# Side-chain substitutions in a minibinder against a Melioribacter YCII-related protein

The binder covered a helical face of the YCII-related domain-containing protein from Melioribacter, together with the loops on either side. This surface mixed charged and amide side chains with aromatic and aliphatic ones. The 93-residue minibinder met it mainly through helices 1 and 3.

Target sequence, possibly one domain of the protein: MSRFILLYIGDGKSGDPEKDSDNYNKYMEWLGKLNKILVSPANPLKDNTIVKSDRIIENVSVTGLSGYTIIEAANIKEAAEISKGCPFLDSGGVIEIAELIQMNR

Starting binder sequence: NELSEEEKESEEVPEEIKELSKKLRELQKSKGSRKEKIRKAAEVARDALKELEEKGLGGYRDLFISLFLSYLHFMFPPLSDEEEEEIERILNQ

In silico complex, binder last:
Amino acid sequence: MSRFILLYIGDGKSGDPEKDSDNYNKYMEWLGKLNKILVSPANPLKDNTIVKSDRIIENVSVTGLSGYTIIEAANIKEAAEISKGCPFLDSGGVIEIAELIQMNR
Amino acid sequence: NELSEEEKESEEVPEEIKELSKKLRELQKSKGSRKEKIRKAAEVARDALKELEEKGLGGYRDLFISLFLSYLHFMFPPLSDEEEEEIERILNQ
């Protein structure tokens, strides 16, 4: 089993607060179904800040990163298949997946 | 061959998580200040956590807290440090 980070790209909001709340409830339920394979469940992020050698740009994101989840799966193909069920995708979001390299195992 | 399905897979989300979702949706629609809504949401979550533990479902505590905090950050951005501290305090009552 390997660990995969799911990077949520986009804020997950459609502009309709009622739809957004309903979709978030579906997201909560989806995560609940993954319980045994969750390494780190829901991790919202804020205050995205860009650091360059000569300046700091506050409240700006290059990718629109809004949060992440870490799961266990056999390989990237399985991790991607699991991620297809995520309601974050239904609100215009994108999920970028990468394997976390395990150095000591 | 096999361990029980309960040991290998979670087929259902605990009812307390479903109830939390429902109560939070109702609270979001109600009238009240931001401060009052956040406080009431934390109290609802605290009480649901106690129910989880009373029913022997304490293994879901970390998941439950993560889902609840993620909900607050999604619905009430940005939470201040003071609001986060108050939420944590209420959850641990």
């Amino acid at each position: 089993m390997s660990r995969f980070i799911l990077l949520y790209i986009g804020d997950g909001k459609s502009g309709d607060p009622e739809k957004d709340s309903d979709n978030y409830n579906k997201y909560m339920e989806w995560l609940g179904k993954l319980n045994k394979i969750l390494v780190s469940p829901a991790n919202p992020l804020k205050d995205n800040t860009i650091v360059k050698s000569d300046r700091i740009i506050e409240n700006v994101s290059v990718t629109g990163l809004s949060g992440y989840t870490i799961i266990e799966a056999a390989n990237i193909k399985e991790a991607a298949e699991i991620s297809k069920g995520c309601p974050f995708l239904d609100s215009g979001g994108v999920i970028e997946i990468a394997e976390l390299i395990q150095m000591n195992r | 061959n096999e361990l029980s399905e309960e040991e290998k897979e979670s087929e259902e989300v605990p009812e307390e998580i479903k109830e939390l979702s429902k109560k939070l949706r109702e609270l979001q629609k109600s009238k009240g200040s931001r401060k009052e809504k956040i406080r009431k949401a934390a109290e609802v979550a605290r009480d649901a956590l106690k129910e989880l533990e009373e029913k022997g479902l304490g293994g879901y505590r970390d998941l439950f807290i993560s889902l609840f905090l993620s909900y607050l950050h999604f619905m009430f951005p940005p939470l201040s440090d003071e609001e986060e501290e108050e939420i944590e305090r209420i959850l641990n009552q």

All structures were computed, and effects on binding were inferred from those models without experimental measurement. Each variant was made from, and compared with, the best design so far, called the incumbent. Substitutions always refer to the binder.

## M75→H and E84→N

The predicted effect of M75→H with E84→N was neutral. In helix 3, histidine packed against target S21, which methionine had only grazed, while in helix 4 the uncharged asparagine gave up the salt bridge to target K46. The changes may have offset each other, or neither may have mattered much. Neither was kept.

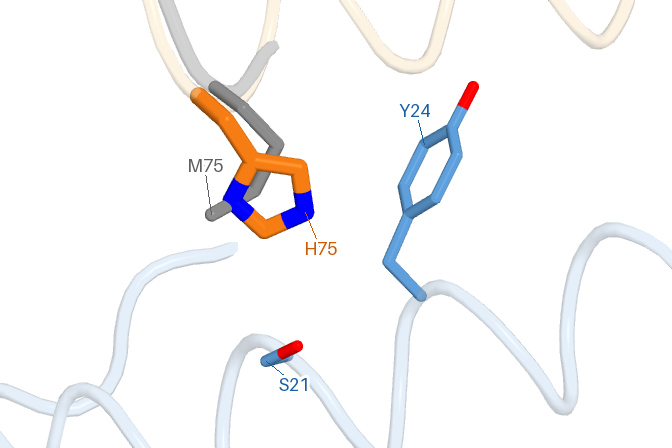
M75→H beside target S21 and Y24, with the old side chain gray, the new one orange and target residues blue. The close-ups each come from a single predicted structure, whose polar contacts are dashed; only those that persist from model to model count as bonds in the text.

## K8→W, L63→S and S70→F

Combining K8→W, L63→S and S70→F had a negative predicted effect, and the variant was dropped. Binder K8 had made no stable contact, L63 had rested on target N35, and S70 had hydrogen-bonded to target Y24 and touched P44. Phenylalanine might have crowded that site, but the variant could not be placed reliably and no single cause could be identified.

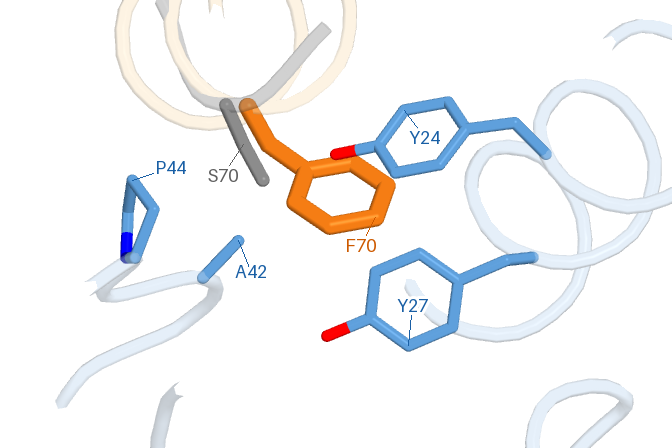
S70→F overlaid on the earlier design's pose, with target Y24, Y27, A42 and P44.

## V13→I and E84→D

V13→I and E84→D were together predicted to be neutral and were not retained. Binder V13 had lain against target G32 and K33, and E84 had paired with target K46. Both substitutions preserved chemical character, although an uncertain pose left the new contacts unknown.

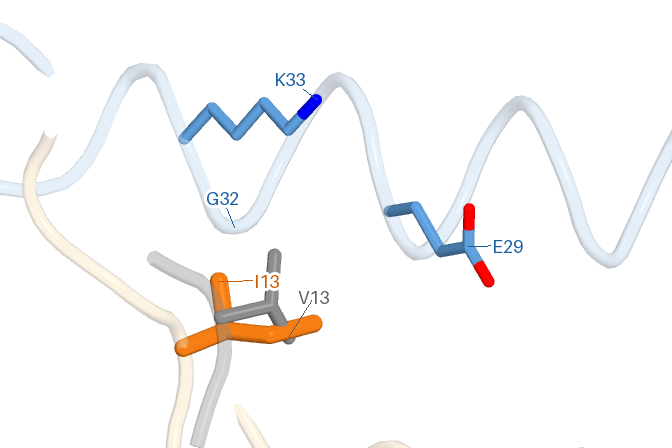
V13→I near target E29, G32 and K33.

## L63→F

For L63→F alone, the predicted effect was negligible. Leucine had packed on target N35 from helix 3. The aromatic ring offered more nonpolar surface, but the model did not establish where it lay, and the incumbent stood.

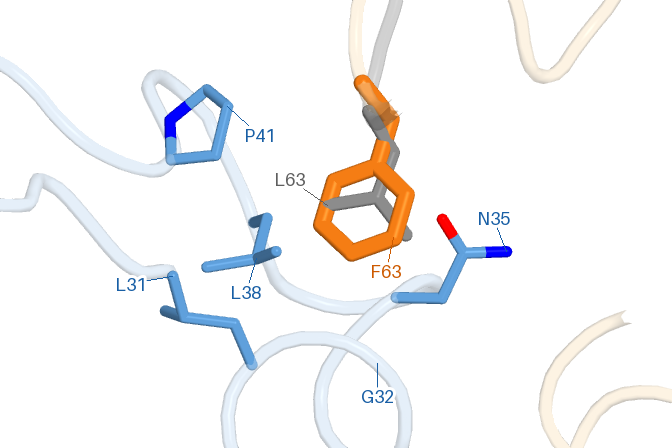
L63→F with target L31, G32, N35, L38 and P41.

## P14→A and M75→H

P14→A with M75→H had a strongly positive predicted effect and became the incumbent. Proline had lacked stable contacts, whereas alanine lightly touched target G32, K33 and N35; H75 again packed on target S21. Binder S10 gained hydrogen bonds to target N35, and V13 moved from target G32 to N35. Contacts from binder Y60 to target N35 and binder L67 to target M28 were lost.

Proline lacks the amide hydrogen used in helical hydrogen bonding, so its removal may have let helix 1 settle more closely. P14→A was never tested alone, however, and the gain belonged to the pair.

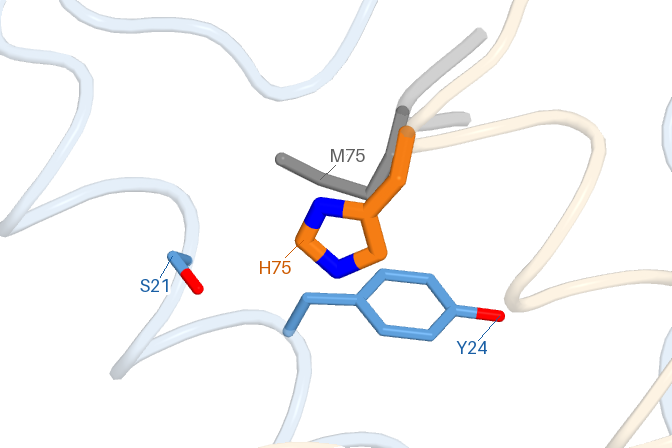
M75→H next to target S21 and Y24.

## E15→R

The charge reversal E15→R was neutral in the prediction. Neither side chain held a contact with the target, which probably explained the tolerance. Binder K18 newly touched target E29, but the substitution was not carried forward.

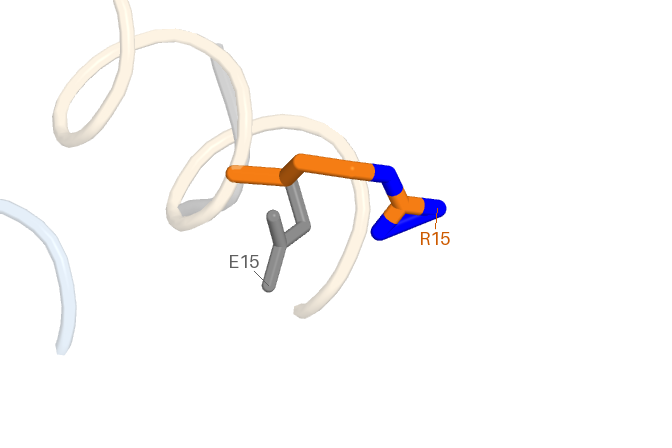
E15→R, with no target residue close enough to be drawn.

## R25→Q

R25→Q produced no appreciable predicted effect and was set aside. Glutamine kept the packing on target N25 and exchanged arginine's salt bridge to target E29 for hydrogen bonds to D22 and N25. Target E29 also lost binder S21 and gained binder K18. A neutral amide apparently served this polar patch as well as a charge.

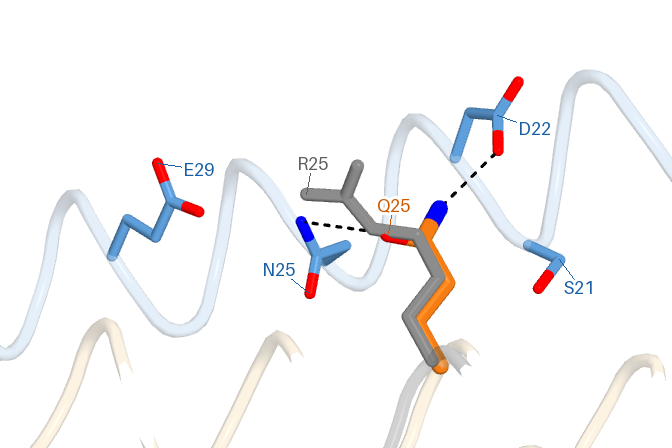
R25→Q among target S21, D22, N25 and E29.

## L24→Q and F74→I

The predicted effect of L24→Q with F74→I was strongly negative, and both were discarded. Binder L24 had packed on target M28, while F74 had covered target K13, D20 and Y24 and made a backbone hydrogen bond to K13. No trustworthy pose emerged. Placing an amide against methionine or removing the broad aromatic ring could each have been costly.

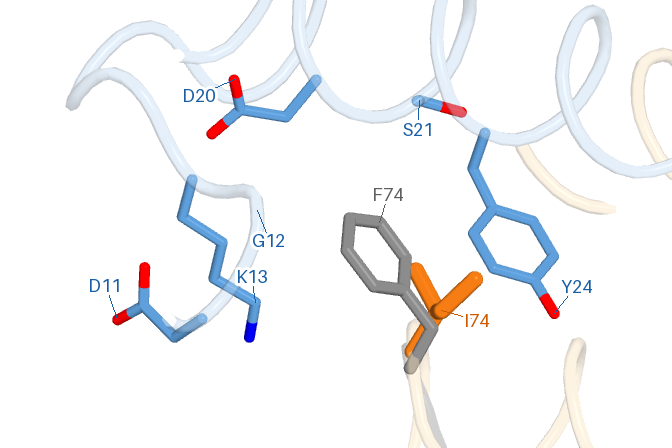
F74→I overlaid on the earlier design's pose, with target D11, G12, K13, D20, S21 and Y24.

## I17→V

I17→V had a positive predicted effect and gave a new incumbent. Like isoleucine, valine packed on target G32. Binder A14, K18 and Y60 gained packing on target K33, E29 and N35, respectively, while binder K29 lost a salt bridge to target D22. Because glycine has no side chain, a shorter partner plausibly allowed the helices to approach more closely.

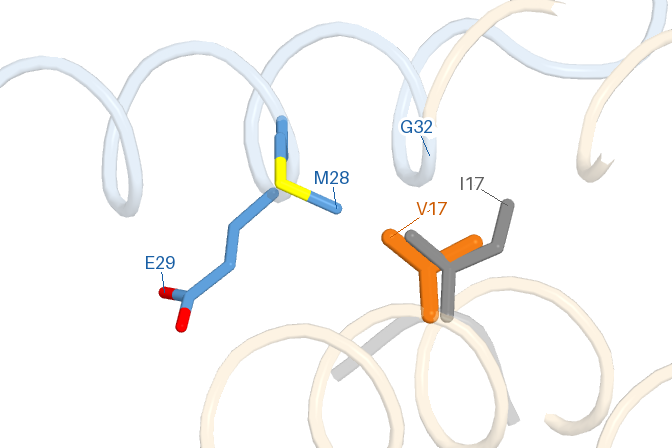
I17→V facing target M28, E29 and G32.

## S70→E

A large negative effect was predicted for S70→E, so serine stayed. Its hydrogen bonds to target Y24 gave way to glutamate packing among Y24, Y27, A42 and P44. Binder L67 and Y71 gained contacts with target Y24, but binder S21 lost a hydrogen bond to the backbone of target N25. The likely cost was fitting a larger, charged group into a mostly nonpolar recess with no compensating charge.

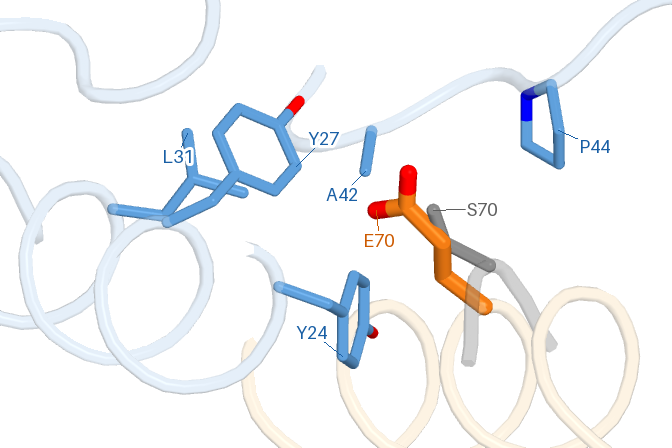
S70→E surrounded by target Y24, Y27, L31, A42 and P44.

## R25→K and S66→D

Together, R25→K and S66→D were predicted to be neutral and were not adopted. Lysine still packed on target N25 but formed its salt bridge with D22 instead of E29. Aspartate remained against target P41 while losing serine's hydrogen bond to the A42 backbone.

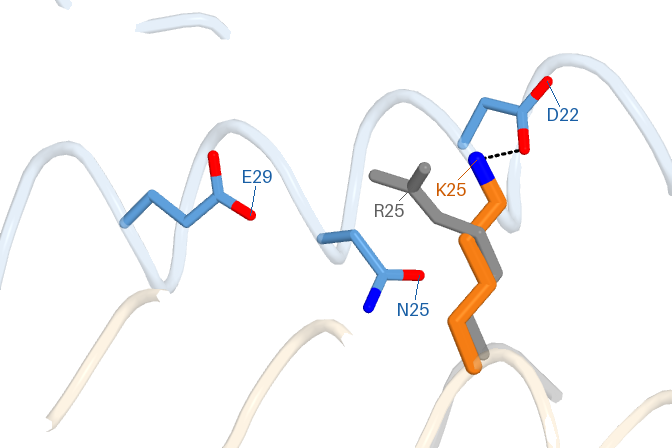
R25→K near target D22, N25 and E29.

## R25→Q, A41→K and L63→F

The combination of R25→Q, A41→K and L63→F had a positive predicted effect and replaced the incumbent. Glutamine hydrogen-bonded to target D22, giving up arginine's contacts with N25 and E29. Position 41, in helix 2, stayed out of contact. Phenylalanine extended leucine's packing on target N35 and P41 to G32 and L38.

Binder V17 also reached target M28, binder Q28 bonded to target S21, and binder Y71 packed on target Y24. Binder S21 lost its bond to the target N25 backbone, and S66 left target P41. The ring's wider coverage offered a plausible explanation, but L63→F and R25→Q had each been neutral in earlier backgrounds, so no substitution could be credited individually.

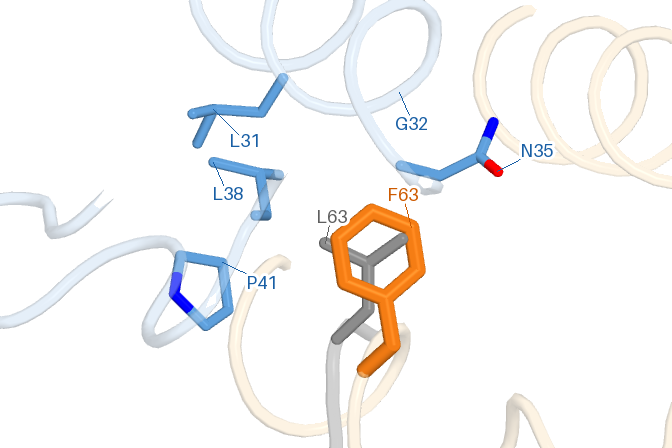
L63→F alongside target L31, G32, N35, L38 and P41.

## K8→R

The predicted effect of K8→R was negligible, and lysine was retained. Both residues carried a positive charge, and neither engaged the target persistently from this position in helix 1.

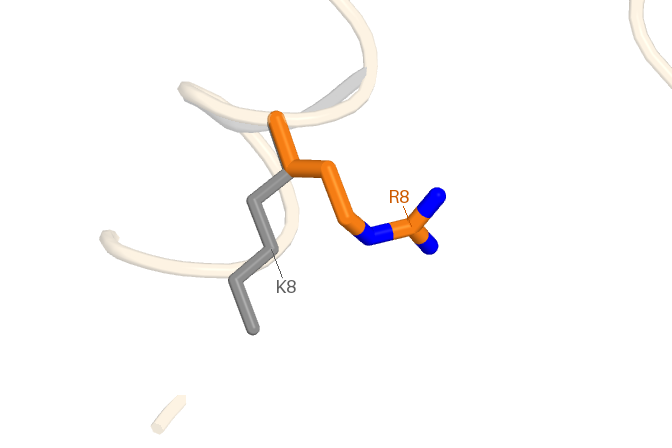
K8→R, with no target residue near enough to be shown.

## K35→R and S66→Q

K35→R with S66→Q proved neutral in the models. Binder position 35 made no lasting contact with either residue. Glutamine preserved serine's bond to the target A42 backbone, packed on P41 and bonded to N43. These additions brought no evident advantage, and the incumbent remained.

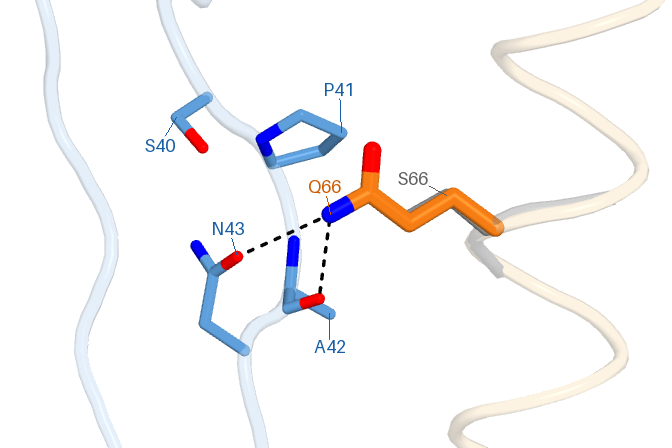
S66→Q beside target S40, P41, A42 and N43.

## S66→D

On its own, S66→D had a neutral predicted effect and was not kept. Aspartate touched target P41 but lost the bond to the A42 backbone. Binder S70 took over that partner at the expense of a hydrogen bond to target Y24, an exchange that may have preserved the balance.

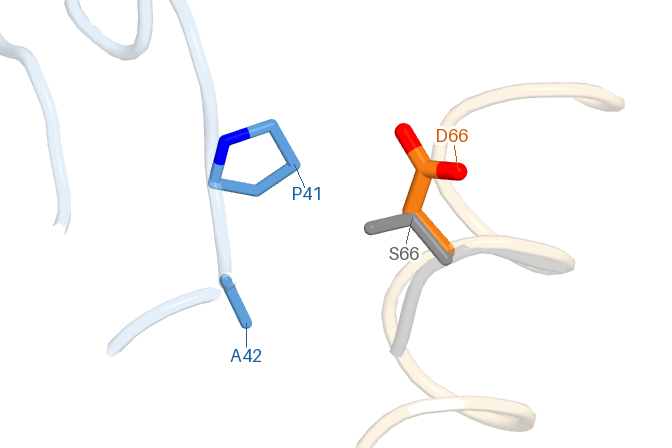
S66→D with target P41 and A42.

## E26→K and A42→S

No meaningful effect was predicted for E26→K with A42→S, and neither was adopted. These positions, in binder helices 1 and 2, lacked stable target contacts before and after, consistent with their tolerance of altered charge and polarity.

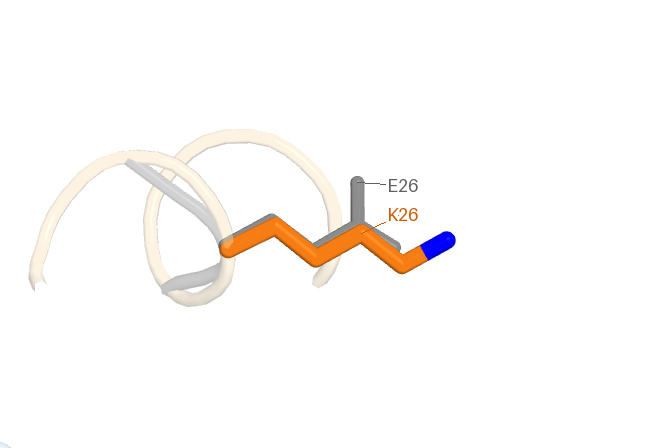
E26→K, with no target residue within drawing distance.

## L20→Y and K29→Q

For L20→Y with K29→Q, the predicted effect was negative, and the incumbent was retained. Tyrosine packed on target M28 as leucine had, and binder position 29 stayed out of contact. Neighbouring binder S21 lost hydrogen bonds to target N25 and E29. The bulkier ring may have displaced helix 1, although the loss of lysine's charge could also have contributed.

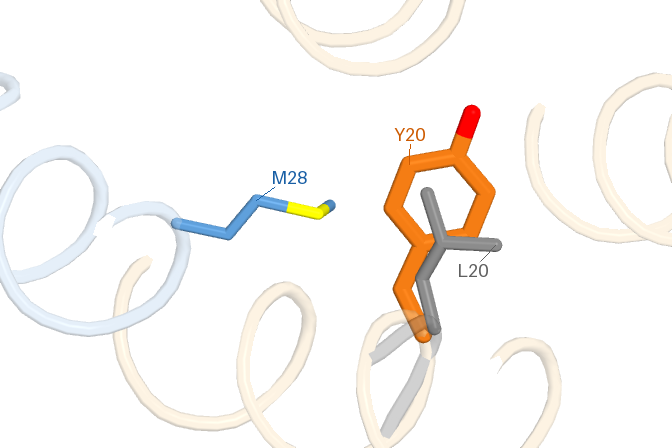
L20→Y against target M28.

## The final design and the target's preferences

The best design carried P14→A, I17→V, R25→Q, A41→K, L63→F and M75→H. Its predicted binding was far better than that of the starting design, and its interface was modelled with confidence.

Final binder sequence: NELSEEEKESEEVAEEVKELSKKLQELQKSKGSRKEKIRKKAEVARDALKELEEKGLGGYRDFFISLFLSYLHFHFPPLSDEEEEEIERILNQ

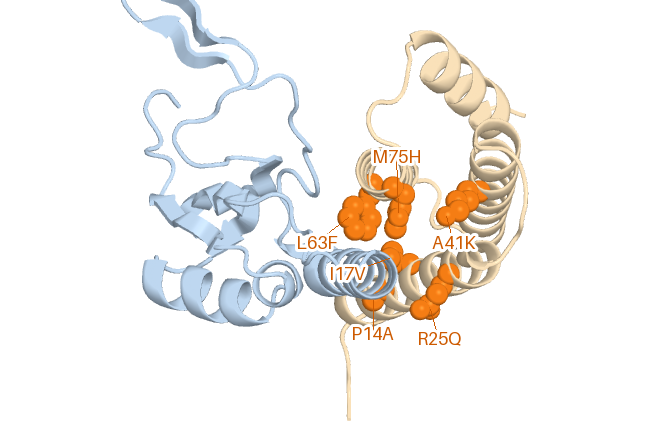
The final complex, with the target pale blue, the binder pale orange and side chains that differ from the start as orange spheres.

The predictions favored a nonpolar centre, with binder V17, L20, L24 and L67 gathered around target M28. Compact side chains suited the approach to target G32 and K33: valine at binder position 17 and, less certainly, alanine in place of proline at 14. Binder F63 covered the patch around target L38 and P41, while Y71 and F74 packed on target Y24. Between these patches, position 70 favored a small, uncharged serine.

Polar residues completed the interface, with binder S10 bonding to target N35, binder S21 to target N25 and E29, and binder Q25 to target D22. Position 25 accepted arginine, lysine or glutamine, and position 66 accepted serine, aspartate or glutamine. Altering residues out of contact offered little by itself. The models argued most clearly against glutamate at 70 and, from combined substitutions only, cautioned against bulk at 20 or 70, polarity at 24 and loss of the aromatic ring at 74.